# A nanobody against the strands of Spore-associated protein A

A protein surface built mostly from strands poses a problem of fit. Its aromatic and aliphatic side chains offer places to pack, but polar and acidic groups lie among them, and a binder that covers those must replace the hydrogen bonds they made with water. The target here was such a surface on Spore-associated protein A from Actinoplanes, and the binder was a nanobody.

Target sequence, possibly one domain of the protein: MLKTRIGAAAVALAAGVTTIATGSAPAIAADVNPYSASAICGSGYSVIDKQVSEGEYYMYLLYNSSNGKNCAVTLKQANLGTKTLTDVYLIGQKNAGAAEDYGKFEYYAGPVYLYAPNECIQWGGFATVGGSTYYYNSPWEHCG

Starting nanobody: EVQLVESGGGLVQAGGSLRLSCVASGIIIMTGERAWYRQPPGNERDWVATIEAVKTNYADSVKGRFTVSRDNAKNTLYLQMNSLEPEDTATYYCWDKDINIWGQGTLVTVSS

Folding the sequences together gives this model.
């Protein structure tokens, strides 16, 4: 059964949840990742692309015009504080090579950096939620 | 656990083409080294082609005829085999170097 992610519109209109108080504390909000991709990549890096899979990951591609490097980060959106398989990668289409950070991480994978002037890159990775793996793999893009 | 499953083998006439696929059923390293090997009947397993990120290398016997590629979106490694010769008859195996996992193989038979 293929799940559609068209719920972005429905999620954006997340109706005020009728929270029925049952004599206990309000439901604790799901994990909010306390890290930012810009802080992880460091000074001079600005977000140039983003891919969101609700409840699974936010993936970021950043660029630093001072040094010409790309940076990529996968921020987990579930199981924060618990080590789960997480990945982020960058690949250059010609001569830039590749960088990848793969492992069981509590909050994020990366940063990974790649100097790829005048060639396209592919970026992406995955996060693991509930025994399933959720991937993003970009087309060849950002070719400058 | 990670499994690699090859498919696309079969019987083909000399001069023909086949495309082999190797699908990973689990988590693998996206930029890592993956390779094709083949084992002719009664012989040792021979290296065919390697891809690491996008960089490819080929055994001399297949250069110009075979092309290895990867599609991370499908978690799949391909081997496009053109201008097949009877000497290409073998069981073809996919290998992931980073986790040292082999597929079960797919048989290619090239008839004259």
């Amino acid at each position: 059964m293929l799940k559609t992610r068209i719920g972005a519109a429905a999620v954006a209109l997340a109706a005020g949840v009728t929270t029925i108080a049952t004599g206990s504390a309000p439901a604790i909000a799901a994990d909010v990742n306390p890290y930012s991709a810009s802080a992880i990549c460091g000074s001079g890096y600005s977000v140039i692309d983003k891919q969101v899979s609700e409840g699974e990951y936010y993936m970021y591609l950043l660029y630093n015009s001072s040094n010409g490097k790309n940076c990529a980060v996968t921020l987990k959106q579930a199981n924060l504080g618990t080590k789960t398989l997480t990945d982020v990668y960058l690949i250059g289409q010609k001569n830039a090579g590749a960088a990848e950070d793969y492992g069981k991480f509590e909050y994020y994978a990366g940063p990974v950096y790649l100097y790829a002037p005048n060639e396209c890159i592919q970026w992406g990775g995955f996060a693991t939620v509930g025994g399933s793996t959720y991937y993003y793999n970009s087309p060849w893009e950002h070719c400058g | 656990e990670v499994q690699l499953v090859e498919s696309g083998g079969g019987l083909v006439q000399a001069g023909g083409s086949l495309r082999l696929s190797c699908v990973a059923s689990g988590i693998i390293i996206m930029t890592g080294e993956r390779a094709w090997y083949r084992q002719p009947p009664g012989n040792e397993r021979d290296w065919v082609a390697t891809i690491e990120a996008v960089k490819t290398n080929y055994a001399d016997s297949v250069k110009g005829r075979f092309t290895v590629s990867r599609d991370n979106a499908k978690n799949t490694l391909y081997l496009q085999m053109n201008s097949l010769e009877p000497e290409d008859t073998a069981t073809y195996y996919c290998w992931d170097k980073d986790i040292n996992i082999w597929g079960q193989g797919t048989l290619v038979t090239v008839s004259s």

All structures were computed rather than measured, and each outcome reflects how a structure prediction model rated the variant's interface. Numbering runs sequentially along each chain, not by an antibody scheme.

The starting nanobody laid I27, I29, M30 and T31 of its CDR1 loop across the target's strands. V54 in CDR2 met the target's Q93 and W140, while framework N72 hydrogen-bonded to the target's Q122 and N137. Each round altered the working design, meaning the best one so far.

## The middle of CDR1 and its neighbours

Round 1 made M30Y+T31Y. M30 had packed against the target's Y89 and Y135, and T31 against Y89, I91, A98 and E100. Both made backbone hydrogen bonds to E100, and T31 added another bond to it. The variant ranked far lower, and the model could not place it confidently. Two bulky rings may have crowded this closely fitted segment, though their effects could not be separated.

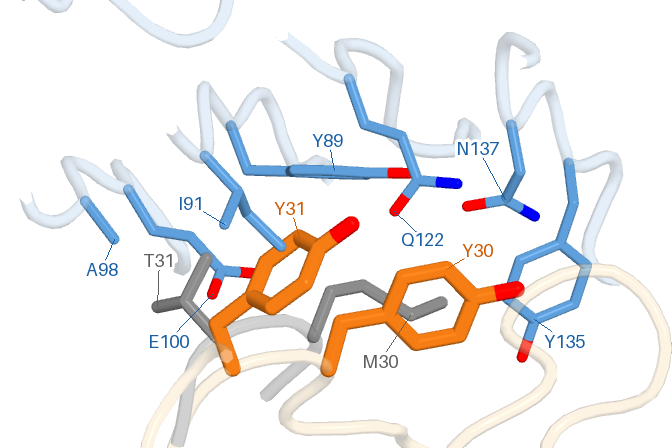
M30Y+T31Y laid onto the earlier pose near target Y89, I91, E100 and Y135, with old side chains gray, new ones orange and target residues blue. These views use one predicted model apiece and draw its polar contacts as dashes; a bond that most other predictions lack is treated as absent in the text.

In round 2, I29V+V54F changed a CDR1 residue resting on the target's Y102 and the CDR2 residue against Q93 and W140. This pair scored far below the working design and gave no reliable pose. Valine may have offered Y102 too little surface, or phenylalanine may have been awkward beside W140.

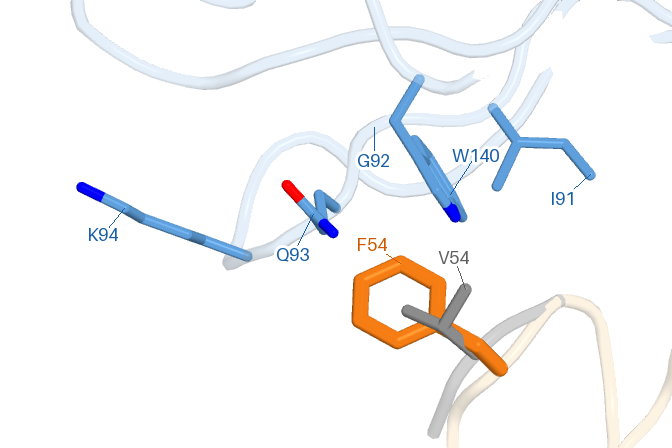
V54F beside target I91, Q93, K94 and W140.

Round 3 combined I29D+G32N. I29 had lain on the target's Y102, while G32 only grazed E100. The ranking fell sharply, with no dependable binding arrangement. An aspartate near the target's acidic E100 and D87 could have been repelled, but losing the glycine's flexibility may also have mattered.

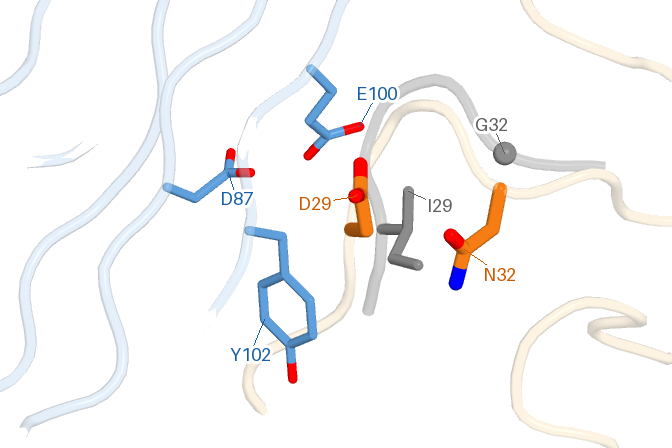
I29D+G32N laid onto the earlier pose near target D87, E100 and Y102.

## The F126 patch and the W140 edge

Round 4 shortened two side chains with I27V+V54A. I27 had covered the target's L85, Y102, F126 and T133, and V54 had touched Q93 and W140. The variant ranked about level with the working design and was not kept. V27 lost L85 but held the other partners, and A54 still reached both of its own. Smaller nonpolar groups apparently sufficed at these sites.

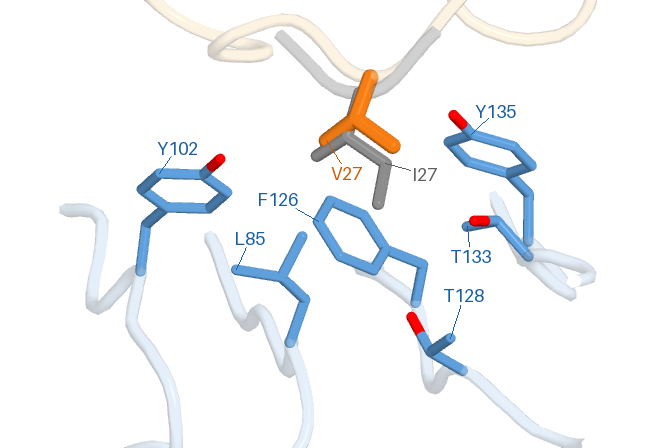
I27V beside target L85, Y102, F126 and T133.

For round 5, I29L+V54F again replaced the residue on the target's Y102 and the one against Q93 and W140. It scored below the working design. L29 packed on both E100 and Y102, whereas F54 touched Q93 and G97 and no longer met W140, suggesting that the ring did not fit where valine had. Only position 29 distinguished this variant from that of round 2, so leucine fared better than valine there, at least alongside F54.

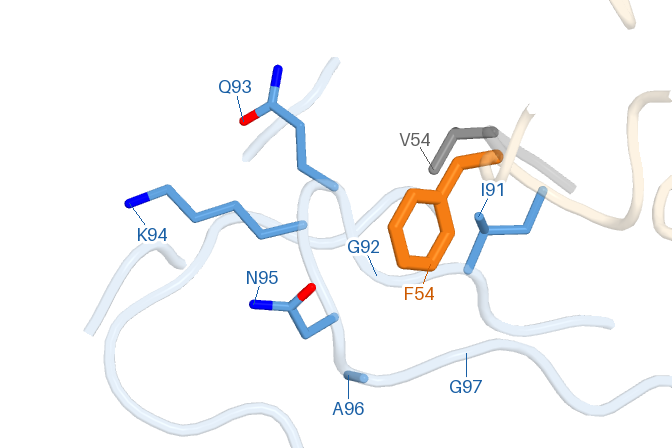
V54F beside target I91, Q93, K94 and G97.

Round 6 introduced I27P+V54I, at the residue covering the target's L85, Y102, F126 and T133 and at the CDR2 contact with Q93 and W140. The variant ranked higher and became the working design. P27 still packed on L85, F126 and T133, and now made a backbone hydrogen bond to Y102. I54 kept valine's partners, while the nanobody's N72 lost its bond to Q122. Proline restricts the backbone and may have held CDR1 in a suitable shape, although this round did not isolate it.

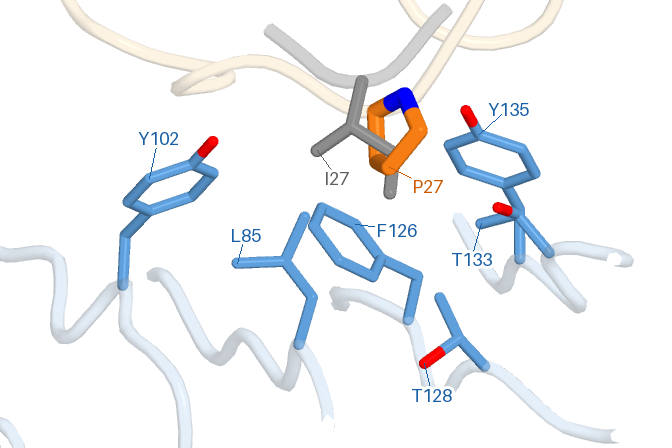
I27P beside target L85, Y102, F126 and T133.

## CDR1 along the strands

Round 7 tried P27F+T31R. P27 had sat on the target's L85, F126 and T133 and bonded to Y102, while T31 had bonded to E100 amid Y89, I91 and A98. The result ranked far below the working design, and its position on the target was uncertain. Arginine can pair with glutamate, but its length may have been too much for the threonine's site. Phenylalanine also added bulk and removed proline's constraint.

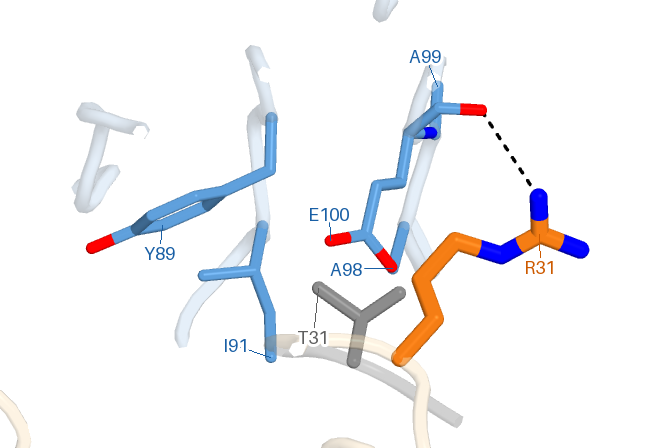
T31R beside target Y89, I91, A98 and E100.

Round 8 put charges in place of two glycines with G26E+G32R. G26 had only brushed the target's Y135, and G32 its E100. This variant ranked lower. Neither new side chain found a steady partner, and the nanobody shifted. M30 gained the target's I91 but lost Y135, T31 lost Y89, and P27 lost its bond to Y102. One or both glycines probably helped the loop take its shape, even while touching little.

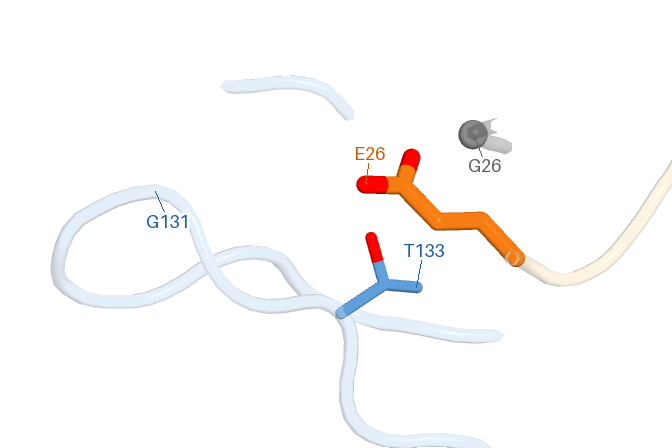
G26E near target G131 and T133.

Next came P27R+T31N in round 9, replacing the proline on the target's L85, F126 and T133 and the threonine bonded to E100. It scored well below the working design, without a trustworthy pose. Arginine would bring a charge to a largely nonpolar patch, and asparagine's larger amide might not reproduce the bonding of threonine's hydroxyl. Either could have contributed.

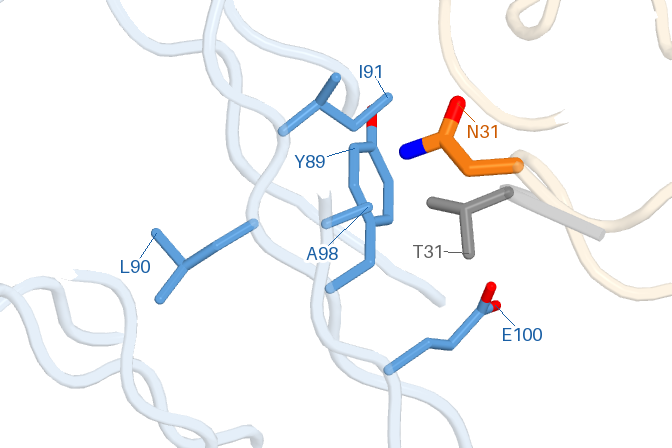
T31N laid onto the earlier pose near target Y89, I91, A98 and E100.

Round 10 made I29D+G32L. In the working design, I29 packed on the target's E100 as well as Y102, and G32 lightly touched E100. The variant ranked much lower and could not be placed with confidence. Charge repulsion was again plausible, but both aspartate variants also lost G32, so the cause stayed ambiguous.

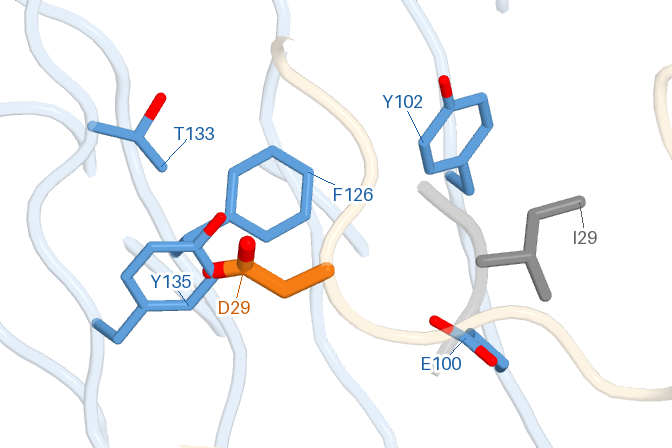
I29D laid onto the earlier pose near target E100, Y102 and F126.

## CDR1 and CDR2 on either side of I91

Round 11 paired T31S+I54L. T31 had packed on the target's Y89, I91, A98 and E100, and I54 on Q93 and W140. The variant scored roughly even with the working design, which stayed in place. S31 packed only on I91 but preserved both hydrogen bonds to E100, and L54 kept isoleucine's partners. This suggested that a small hydroxyl side chain mattered more at position 31 than threonine's extra methyl.

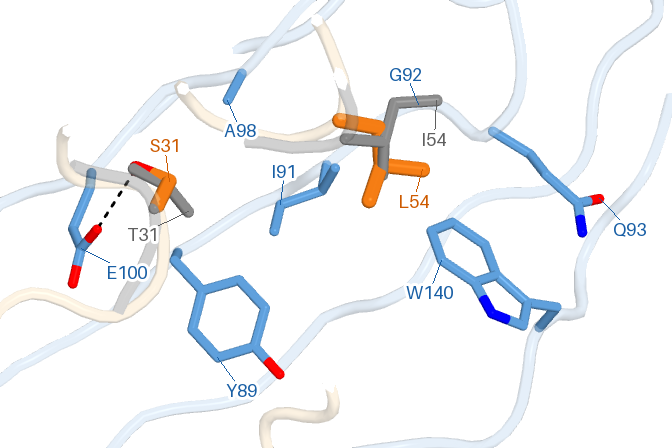
T31S+I54L beside target I91, Q93, E100 and W140.

In round 12, P27I+I28K restored isoleucine over the target's L85, F126 and T133 and replaced I28, which had only skimmed Y102 and F126. The ranking dropped steeply, and no convincing pose emerged. Since I27 had been tolerated in the starting design, the lysine was the stronger suspect, perhaps because it placed a charge near the aromatic patch. Losing proline may have added to the cost.

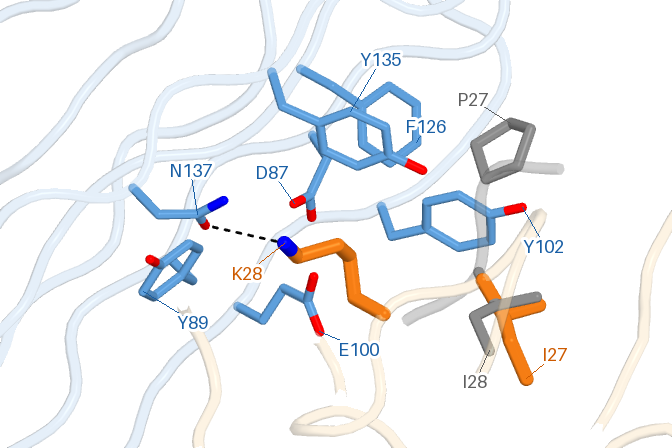
P27I+I28K near target Y89, E100, Y102 and F126.

Round 13 made I29W+I54V, where I29 had rested on the target's E100 and Y102, and I54 on Q93 and W140. It scored above the working design and took its place. W29 kept the same partners, and V54 touched I91 in addition to Q93 and W140. Tryptophan's broad ring may have covered Y102 more fully, in keeping with leucine's advantage over valine, but the gain belonged to the pair.

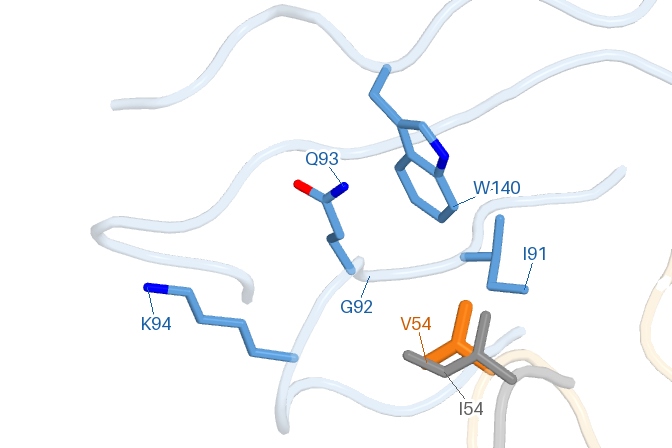
I54V beside target I91, Q93 and W140.

Round 14 brought P27M+I28R to the proline on the target's L85, F126 and T133 and to its neighbour, which had little contact with Y102 and F126. The variant ranked far lower, with its placement unresolved. As in round 12, a positive charge at position 28 coincided with the loss of proline, and either might have disturbed the loop.

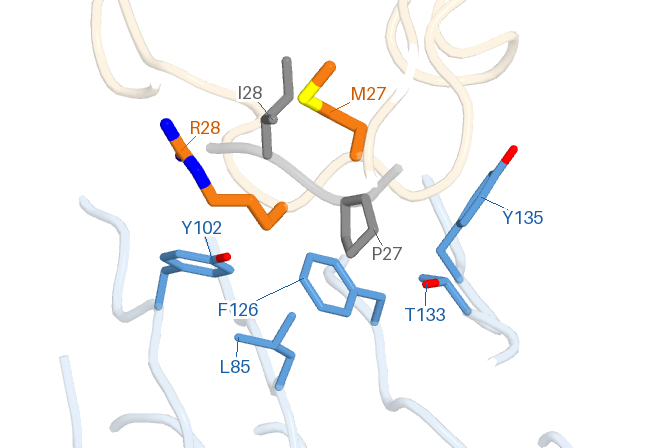
P27M+I28R near target L85, Y102, F126 and Y135.

Round 15 tested T31Y+K55R. T31 had packed on the target's Y89, I91 and A98 and made two hydrogen bonds to E100, while K55 in CDR2 scarcely reached K94. This pair scored far below the working design. Y31 kept Y89, I91 and the backbone bond to E100, but lost A98 and the other E100 bond. It formed a new bond to Q122, and R55 bonded to the backbone of K94. These additions apparently did not compensate, consistent with position 31 needing a small side chain that can bond to E100.

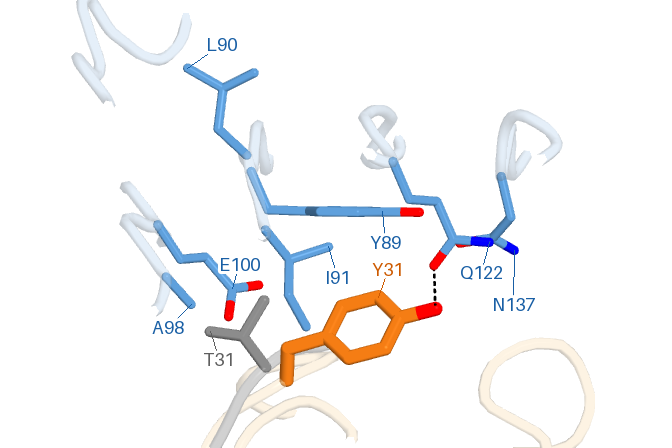
T31Y beside target Y89, I91, E100 and Q122.

## The whole interface

The best design overall came from round 13. It differed from the start only by I27P+I29W, since position 54 had returned to valine. It ranked far higher than the starting nanobody, although its predicted interface was only moderately confident.

Final nanobody: EVQLVESGGGLVQAGGSLRLSCVASGPIWMTGERAWYRQPPGNERDWVATIEAVKTNYADSVKGRFTVSRDNAKNTLYLQMNSLEPEDTATYYCWDKDINIWGQGTLVTVSS

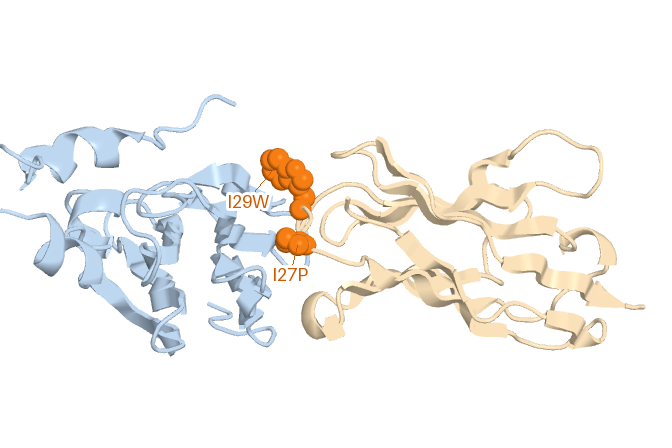
The final complex, with the target pale blue, the nanobody pale orange and the side chains that differ from the start as orange spheres.

## What this target wants

The predictions favored a CDR1 that combined nonpolar packing with hydrogen bonds to the target's E100 and Y102. Compact proline at nanobody position 27 suited the target's L85, F126 and T133, and broad tryptophan at 29 suited Y102 and E100. M30 lay on the target's Y89, F126 and Y135 and made a backbone bond to E100. Position 31 favored threonine or serine, small enough to sit by the target's I91 while bonding to E100.

In CDR2, the predictions favored a modest aliphatic side chain at position 54 against the target's Q93 and W140, with A53 and V54 also covering I91. Framework N72 contributed a backbone bond to the target's N137.

The model disfavored variants with charges at nanobody positions 26 to 29, replacements of G32, larger side chains at 31, or phenylalanine at 54. Each of those changes came with a second replacement, so they are patterns to avoid with that uncertainty in mind.